# A nanobody against cyanobacterial XisI

The starting design was a 112-residue nanobody (VHH), modelled with its three binding loops and part of its framework against the XisI protein from Cyanophyceae. All structures and binding effects here came from computation, not experiment.

Target sequence: MDRLDQQREAIHSVLQAHLQIAERNRDRTPIETFALTNAATDDYFLLATDYKAGQRVYGVLVHLRLHDGKIVVEQNNVEDFIEDLIDLGVPEDELVTGSEPGDRAPRQISV

Starting nanobody: EVQLVESGGGLVQAGGSLRLSCVASGITFNNPGMAWYRQPPGNERDWVATIIVNVISYADSVKGRFTVSRDNAKNTLYLQMNSLEPEDTATYYCWDLKRDIWGQGTLVTVSS

Predicted structure:
Amino acid sequence: MDRLDQQREAIHSVLQAHLQIAERNRDRTPIETFALTNAATDDYFLLATDYKAGQRVYGVLVHLRLHDGKIVVEQNNVEDFIEDLIDLGVPEDELVTGSEPGDRAPRQISV
Amino acid sequence: EVQLVESGGGLVQAGGSLRLSCVASGITFNNPGMAWYRQPPGNERDWVATIIVNVISYADSVKGRFTVSRDNAKNTLYLQMNSLEPEDTATYYCWDLKRDIWGQGTLVTVSS
């Protein structure tokens, strides 16, 4: 199994564990938690949602992106999420923060 | 050992205010999801409010009167209770959604 497939498997495993926590809590809170993934871009989200004042609102628990052999942590508000990835065999040197841009250059704005 | 400790309860007249605190000990409190429940005397625990990251939801009975907030640097969840009514009399509990653990509770008594 190549390194990229191992990264995807680890991310899916930790997301699934959090979806099980959300299911356990289904009847204890109206806030819903769900995963949203895009295999074409390798974007992985864990999201919370509810209605507020007649509009749907969202909170991002986790956003990970795979790029150039790295897991780019764009957002993480879940205490043990990264640690759980490491426990599943993701090397620490494959994890980078979103505050350090990956290989994506900032968009230049032309006038 | 992970513990949640509620405080700030007491006796208050109807129309008054109280601020409850829930302090987490034994762990880092960077937890995205926490909730408040209350148990009126002789009744089951009722949901009051939940916060997950920036998404906050309230029971209809407290909406507009109660406000949840938190301070991650102090490992503390707050419940600001305004315009208290005798029906708000209960033991108030905080709850960690991920760990499925509860505090010991703090009693709020609202007199008429």
């Amino acid at each position: 199994m190549d390194r990229l497939d191992q990264q995807r498997e680890a991310i899916h495993s930790v997301l699934q564990a959090h979806l099980q926590i959300a299911e356990r809590n289904r009847d204890r809170t109206p806030i819903e938690t769900f995963a949203l993934t895009n295999a074409a871009t390798d974007d992985y989200f864990l999201l919370a949602t509810d209605y507020k004042a007649g509009q749907r609102v969202y909170g991002v628990l986790v956003h990970l992106r795979l790029h150039d052999g790295k897991i780019v942590v764009e957002q993480n508000n879940v205490e043990d999420f990264i640690e759980d990835l490491i426990d599943l065999g993701v090397p620490e040197d494959e994890l980078v923060t979103g505050s350090e841009p990956g290989d994506r250059a900032p968009r230049q704005i032309s006038v | 050992e992970v513990q949640l400790v509620e405080s700030g309860g007491g006796l208050v007249q109807a129309g008054g205010s109280l601020r409850l605190s829930c302090v987490a000990s034994g762990i880092t409190f960077n937890n995205p999801g926490m909730a408040w429940y209350r148990q009126p005397p002789g009744n089951e625990r009722d949901w009051v409010a939940t916060i997950i990251v920036n998404v906050i939801s309230y029971a209809d009975s407290v909406k507009g009167r109660f406000t949840v907030s938190r301070d991650n640097a102090k490992n503390t969840l707050y419940l600001q209770m305004n315009s208290l009514e005798p029906e708000d009399t209960a033991t108030y509990y905080c709850w960690d959604l991920k760990r499925d653990i509860w505090g010991q509770g703090t009693l709020v008594t609202v007199s008429s």

Numbering is sequential along each chain, not by an antibody scheme. The binder's CDR2 lay on a largely hydrophobic patch formed by target Ile31 and the strand residues Ala48, Val57 and Leu61. CDR3 met the target helix bearing Arg24, Asn25 and Arg28, and reached Glu79 and Asp80 in a target loop. CDR1 sat beside that loop, while framework Tyr37 and Trp47 met target Arg28 and Pro30.

Each candidate carried two swaps in the binder and was compared with the reference, the best design up to that point. Swaps were carried forward only when a candidate became the reference.

## Around the target helix and neighbouring loops

Candidate 1 changed asparagine 30 to arginine and threonine 50 to serine, and was predicted to be harmless. Arg30 only brushed the target loop around Glu79, forming no salt bridge. Ser50 kept the hydrogen bond to target Thr29 and the contact with Ile31, but no longer packed against Thr29. The hydroxyl may have mattered more than threonine's methyl group. The starting design remained the reference.

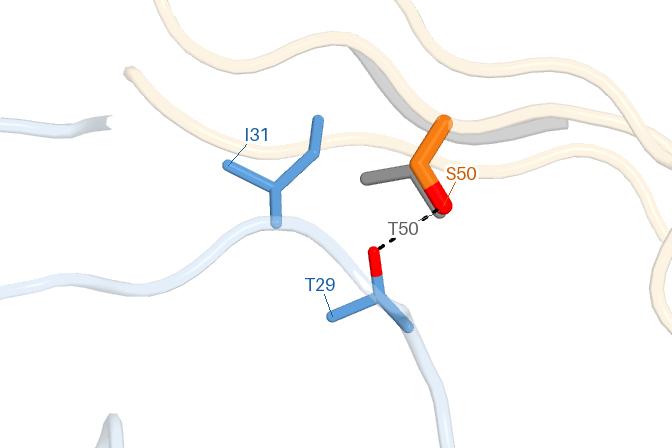
Threonine 50 to serine beside target Thr29 and Ile31, with the old side chain gray, the new one orange and target residues blue. Dashes in these pictures mark polar contacts in a single prediction; the text follows the consensus of the predictions, so the two can differ.

With asparagine 30 to isoleucine and leucine 97 to serine, predicted binding was much weaker. Neither new residue held a steady contact. Asn30 had hardly touched the target, whereas the backbone of Leu97 had hydrogen-bonded to target Arg24 and Asn25. Serine has the same backbone atoms, so leucine's side chain may have helped hold them in place.

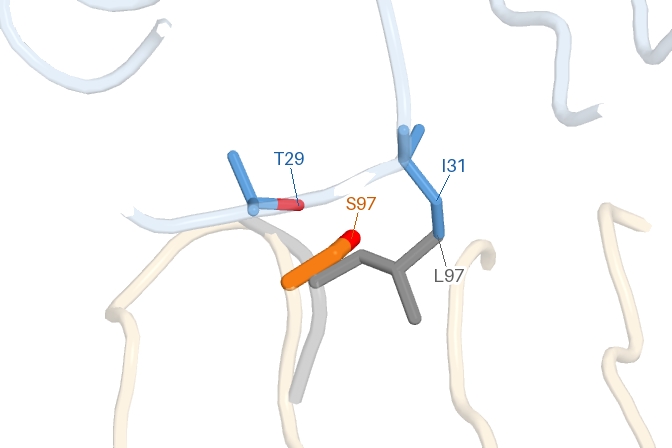
Leucine 97 to serine near target Thr29 and Ile31, with the old binder laid onto the new pose.

Candidate 3, asparagine 30 to histidine with tryptophan 95 to threonine, ranked worse. His30 stayed at the margin of the interface. Trp95 had rested against target Asn25 and Arg28, but the small, branched threonine only grazed Arg28. The lost packing may have contributed, though the two swaps could not be separated.

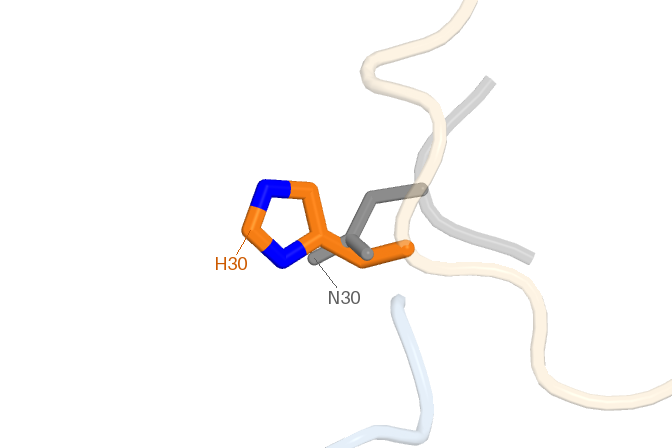
Asparagine 30 to histidine, with no target residue close enough to be drawn.

Changing threonine 28 to serine and valine 55 to isoleucine left predicted binding about the same. Binder position 28 lost a faint contact with target Glu79. Ile55 kept valine's packing on target Ile31, Ala48, Val57 and Tyr58, and extended it to Thr49, Asp50 and Gly59. The site evidently had room for another carbon, but the pair brought no net gain.

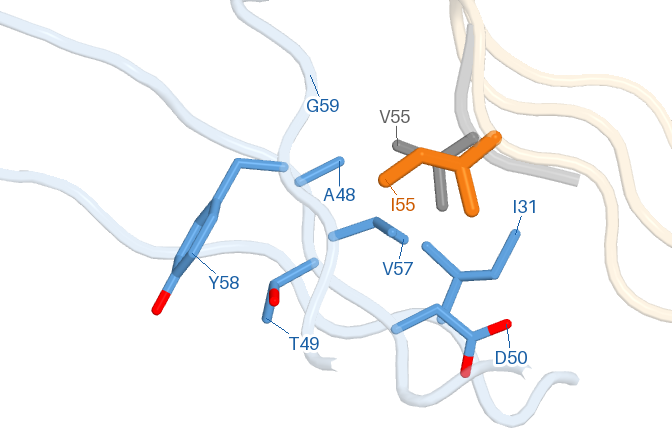
Valine 55 to isoleucine among target Ile31, Ala48 to Asp50, and Val57 to Gly59.

## CDR3 between the helix and the acidic loop

Leucine 97 to histidine, together with arginine 99 to tyrosine, was predicted to be very harmful. The complex could not be modelled with confidence, so the new contacts were unknown. The swaps had removed the residue bonded to the target helix and the positive charge paired with target Glu79.

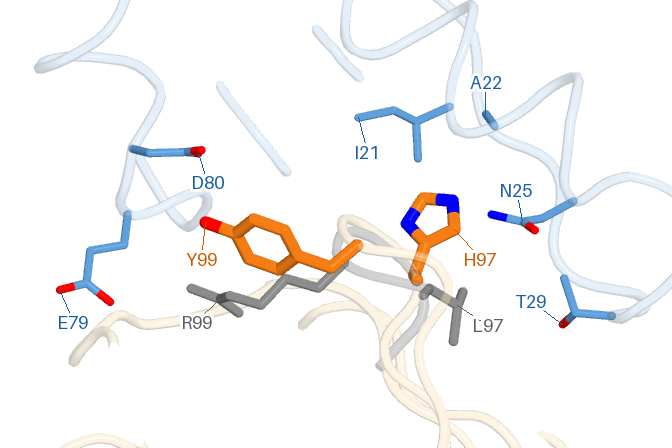
Leucine 97 to histidine and arginine 99 to tyrosine near target Ile21, Asn25, Thr29, Glu79 and Asp80.

Candidate 6 changed leucine 97 to isoleucine and arginine 99 to histidine, and the predicted effect was negative. Ile97 packed against target Asn25 but lacked leucine's backbone hydrogen bonds. Isoleucine branches closer to the backbone, which may have altered the loop's shape. His99, shorter than arginine and mostly uncharged, gave up the salt bridge to target Glu79.

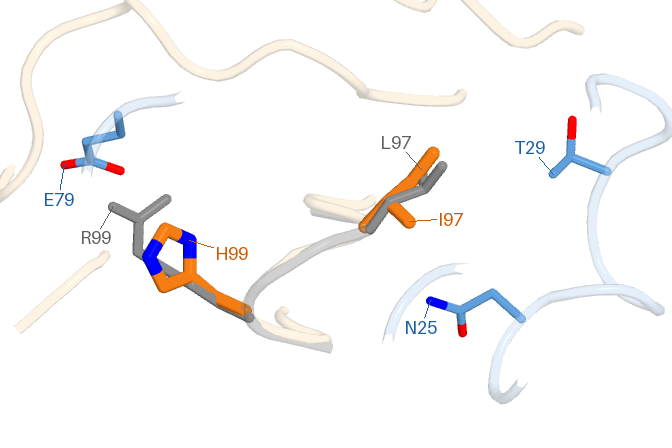
Leucine 97 to isoleucine and arginine 99 to histidine beside target Asn25, Thr29 and Glu79.

Tryptophan 95 to phenylalanine with lysine 98 to glutamine ranked level with the reference. The smaller ring still lay against target Arg28, though no longer against Asn25. Gln98 lost lysine's contact with target His18 and salt bridge to Asp80, but kept the backbone bond to Arg24 and added a hydrogen bond to the backbone of Glu79. A neutral polar side chain seemed able to stand in for the charge.

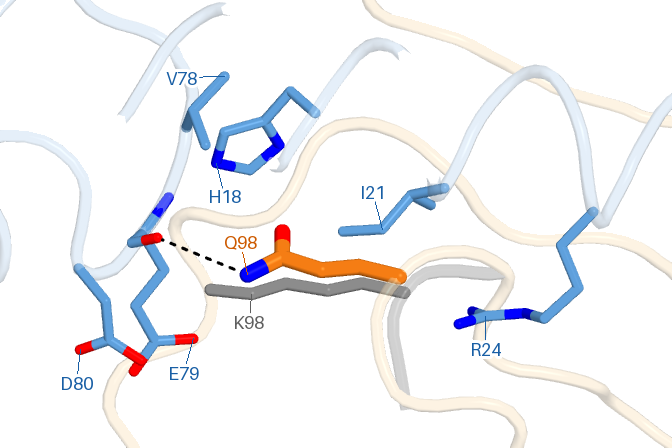
Lysine 98 to glutamine among target His18, Ile21, Arg24, Glu79 and Asp80.

## CDR2 and its neighbours

Candidate 8, asparagine 54 to leucine with serine 57 to asparagine, ranked far worse. No reliable placement on the target emerged. In the reference, Asn54 had hydrogen-bonded to the backbone of target Tyr58, and Ser57 to target Asp50 while lying against Ile31. Leucine's side chain cannot make such a bond, and asparagine may have been too large for serine's place.

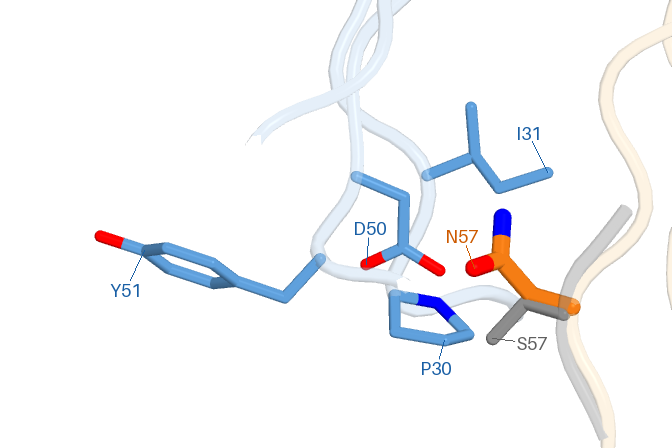
Serine 57 to asparagine near target Pro30, Ile31, Asp50 and Tyr51, with the variant laid onto the earlier design's pose.

Swapping threonine 50 to asparagine and arginine 99 to asparagine was predicted to weaken binding greatly. The binding mode was too uncertain to read. The candidate lacked both the hydroxyl that had met target Thr29 and the charge that had met Glu79, and neither loss could be singled out.

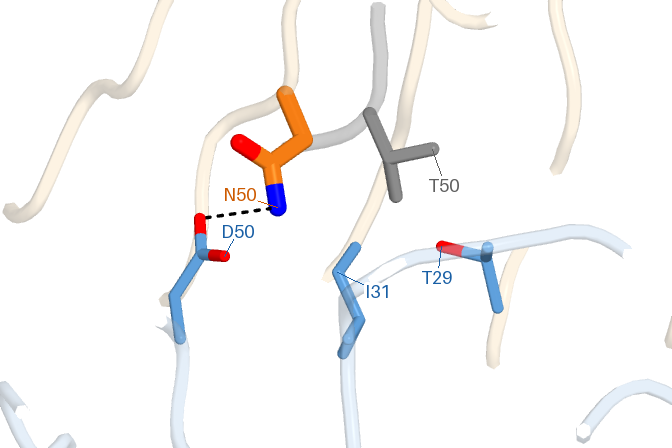
Threonine 50 to asparagine near target Thr29, Ile31 and Asp50.

For proline 32 to methionine with isoleucine 52 to tryptophan, the predicted effect was strongly negative. This model also gave no dependable pose. Pro32 had packed against target Leu61, Asn77 and Val78, and Ile52 against Ile31, Ala48 and Leu61. A bulky tryptophan may have overfilled the space that suited isoleucine.

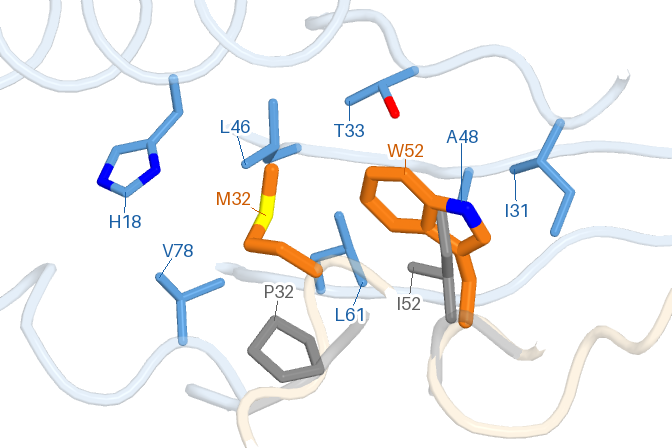
Isoleucine 52 to tryptophan and proline 32 to methionine near target Ile31, Ala48, Leu61 and Val78.

## CDR1 and CDR3 along the acidic loop and helix

Candidate 11 changed threonine 28 to histidine and proline 32 to tyrosine, and predicted binding was stronger. His28 packed against and hydrogen-bonded to target Glu79, which threonine had scarcely reached. Tyr32 kept the packing on target Leu61 and Val78, reached Ile21, and made a backbone-to-backbone hydrogen bond with Asn77. Binder Asn31 also settled against Asn77. Replacing proline frees a backbone NH and relaxes the chain, which may have helped CDR1 fit. This candidate became the reference.

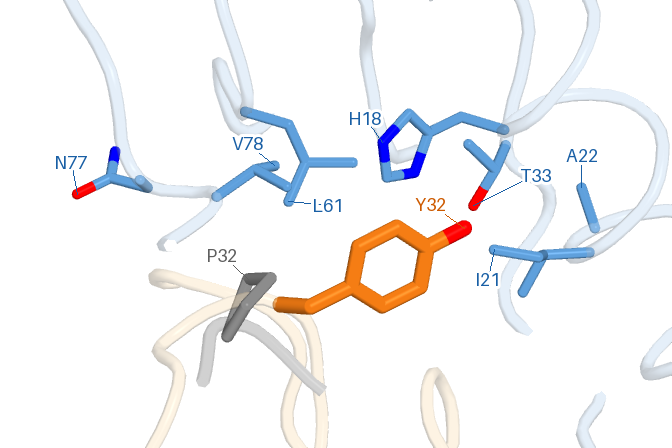
Proline 32 to tyrosine among target His18, Ile21, Leu61, Asn77 and Val78.

Tyrosine 32 to glutamate with tryptophan 95 to tyrosine was predicted to be helpful. Glu32 gave up the contacts with target Ile21, Leu61 and Asn77, but stayed against Val78 and hydrogen-bonded to the backbone of Glu79. Tyr95 lost tryptophan's packing on target Asn25, kept that on Arg28 and added a hydrogen bond to it.

Elsewhere, binder Asn30 bonded to target Glu79, Arg99 lost its salt bridge there, and Leu97 packed against target Asn25 and Thr29. The gain may have come from this wider rearrangement, and neither swap could be credited alone. The candidate became the reference, carrying His28, Glu32 and Tyr95.

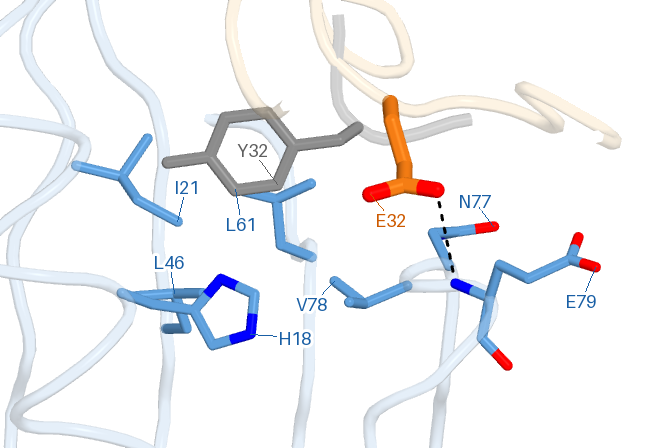
Tyrosine 32 to glutamate near target Ile21, Leu61, Asn77, Val78 and Glu79.

Candidate 13, glutamate 32 to aspartate with aspartate 100 to lysine, ranked much worse. Its position on the target was unresolved. Asp100 had packed against target Arg24 and formed a salt bridge with Arg28, so lysine would probably have been repelled by both. The shorter Asp32 may also have fallen short of the target loop.

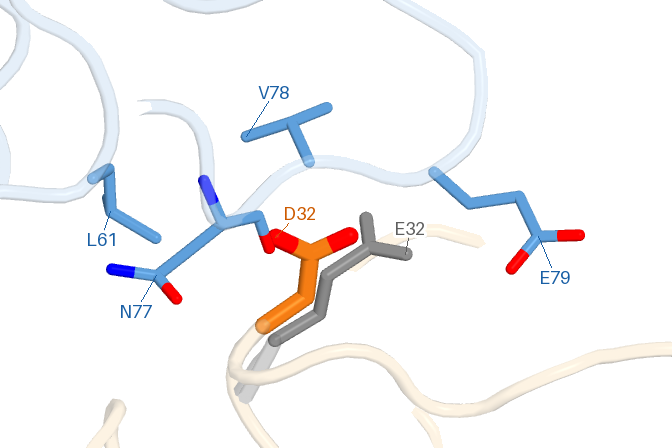
Glutamate 32 to aspartate near target Leu61, Asn77, Val78 and Glu79, with the variant laid onto the earlier design's pose.

## Across the strands, helix and loops

Threonine 50 to asparagine with serine 57 to arginine was predicted to be very harmful. Asn50 reproduced threonine's contacts with target Thr29 and Ile31. Arg57 replaced serine's hydrogen bond to target Asp50 with a salt bridge and also reached Pro30, while binder Asp100 stopped packing against target Arg24. These contacts did not explain so large a drop.

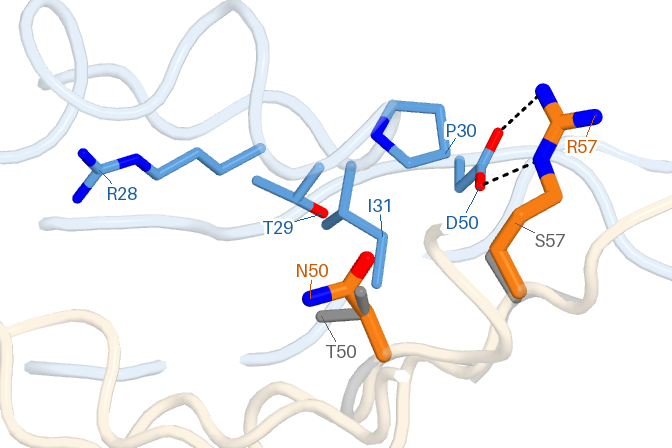
Threonine 50 to asparagine and serine 57 to arginine beside target Arg28 to Ile31 and Asp50.

With methionine 34 to asparagine and leucine 97 to isoleucine, predicted binding was far weaker. Binder position 34 had no steady target contact either way, but it usually points into a nanobody's core, where asparagine could disturb packing. Ile97 kept leucine's contacts with target Asn25 and Thr29 but lost the backbone bond to Arg24. At target Glu79, the binder's Arg99 salt bridge returned and its Asn30 bond disappeared.

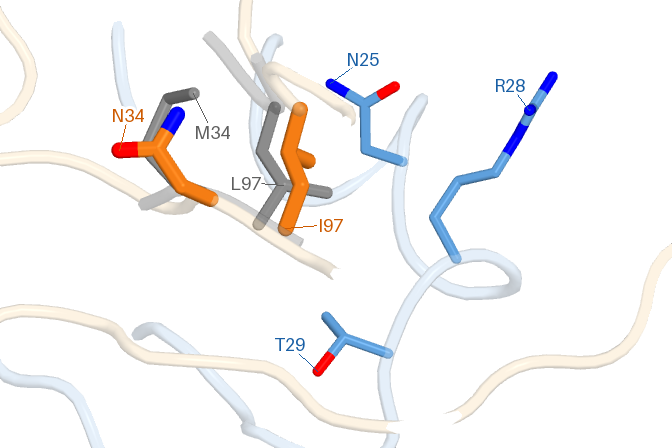
Leucine 97 to isoleucine and methionine 34 to asparagine, with target Asn25, Arg28 and Thr29.

Candidate 16 changed asparagine 30 to glycine and tyrosine 95 to asparagine, and was predicted to be harmless. Gly30 lost the hydrogen bond to target Glu79, and Asn95 kept only a glancing contact with target Arg28. The contacts gave no reason why this cost so little, but neither that bond nor a ring at binder position 95 appeared essential. The reference stayed.

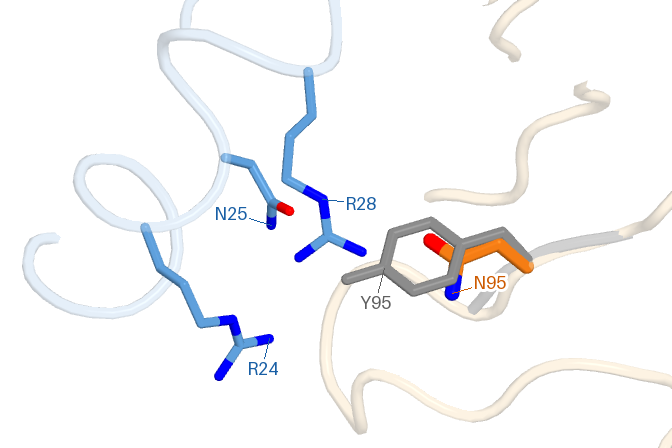
Tyrosine 95 to asparagine beside target Arg24, Asn25 and Arg28.

Asparagine 54 to aspartate with serine 57 to isoleucine was predicted to weaken binding sharply. Asp54 lost the bond to the backbone of target Tyr58, plausibly because a carboxylate cannot donate a hydrogen bond as an amide can. Ile57 touched target Ile31 and Asp50 but had no hydroxyl to bond with the acid. Binder Val55 also came away from target Ile31 and Ala48, suggesting that CDR2 had shifted.

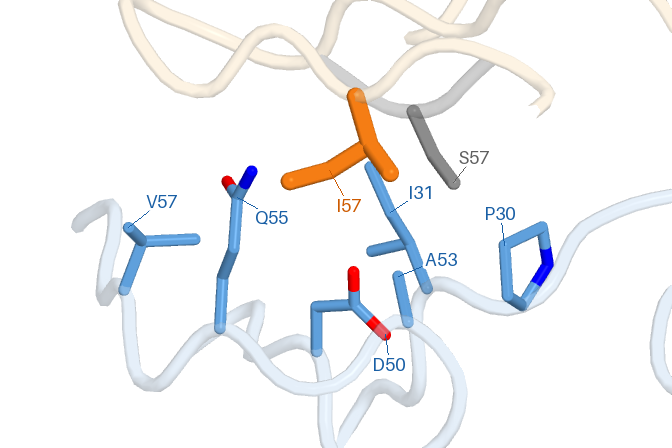
Serine 57 to isoleucine near target Pro30, Ile31, Asp50 and Val57.

Candidate 18, histidine 28 to threonine with leucine 97 to isoleucine, ranked far worse. His28 had only grazed target Glu79 in this reference, and threonine made no steady contact. Ile97 again lost the backbone bond to target Arg24, as did binder Lys98. Binder Asn30 and Glu32 lost their bonds to target Glu79, although Arg99 regained its salt bridge. Both CDR1 and CDR3 seemed to have loosened.

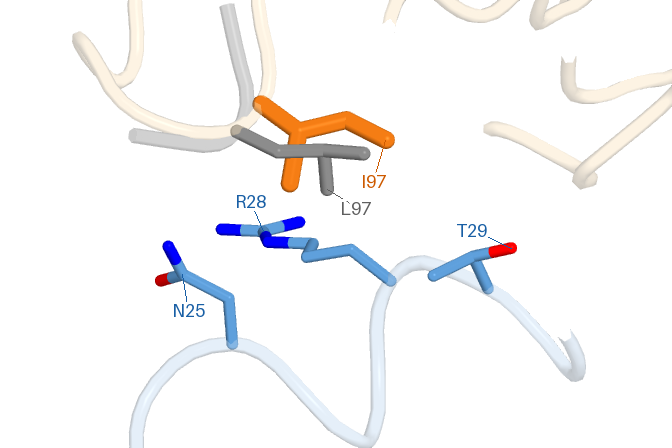
Leucine 97 to isoleucine beside target Asn25, Arg28 and Thr29.

For asparagine 31 to serine with valine 53 to serine, the predicted effect was negative. Ser31 still met target Asn77, now bonding to its backbone. Ser53 kept valine's contact with target Leu61, reached Gly59 and bonded to the backbone of Val60. However, binder Asn54 lost its bond to target Tyr58, and Asn30 and Glu32 lost theirs to Glu79. Glu32 now bonded to target His18 and sat near Asp80, where like charges may have repelled.

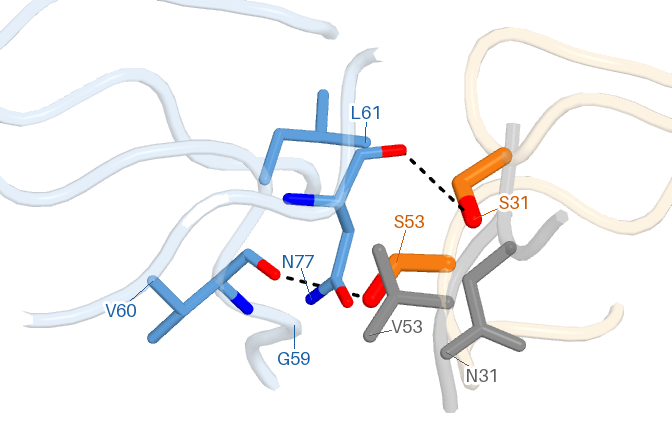
Valine 53 to serine and asparagine 31 to serine beside target Gly59, Val60, Leu61 and Asn77.

## The resulting design and the target's preferences

Candidate 12 was the best overall, ranking far better than the start with a confidently modelled interface. Its net changes were threonine 28 to histidine, proline 32 to glutamate and tryptophan 95 to tyrosine.

Resulting nanobody: EVQLVESGGGLVQAGGSLRLSCVASGIHFNNEGMAWYRQPPGNERDWVATIIVNVISYADSVKGRFTVSRDNAKNTLYLQMNSLEPEDTATYYCYDLKRDIWGQGTLVTVSS

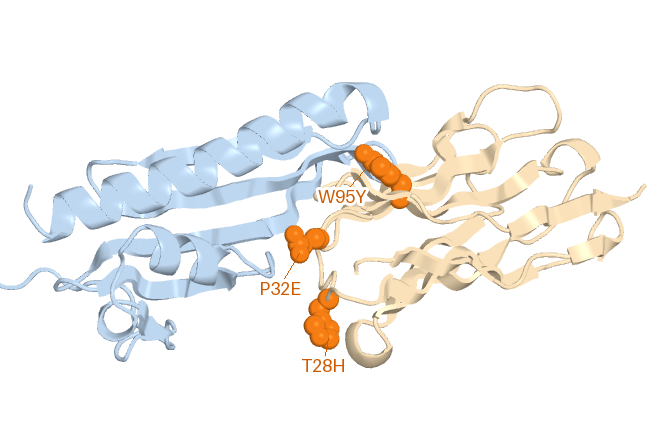
The whole final complex, with the target pale blue, the binder pale orange and the side chains that differ from the start as orange spheres.

Because swaps came in pairs, the preferences at single positions were inferences. On the target's strands and Ile31, the predictions favored medium-sized aliphatic side chains: binder Ile52, Val53, and valine or isoleucine at 55. Around these they favored an amide at 54 for the backbone of target Tyr58, and small hydroxyl residues at 50 and 57 for target Thr29 and Asp50.

At the target helix, they favored binder Leu97, backbone bonds from 97 and 98, and an acidic Asp100 facing target Arg28. Every candidate replacing Leu97 ranked worse, even with isoleucine. Binder position 95 was more forgiving, as were 30 and 98. Along the target loop from Asn77 to Asp80, the predictions favored a CDR1 that could hydrogen-bond, with His28, Asn31 and Glu32. A salt bridge from binder Arg99 to target Glu79 was not required.

The predictions argued against larger residues at binder positions 50, 52 and 57, a positive charge at 100 and a polar residue at 34. Added contacts or a new salt bridge did not by themselves mean stronger predicted binding.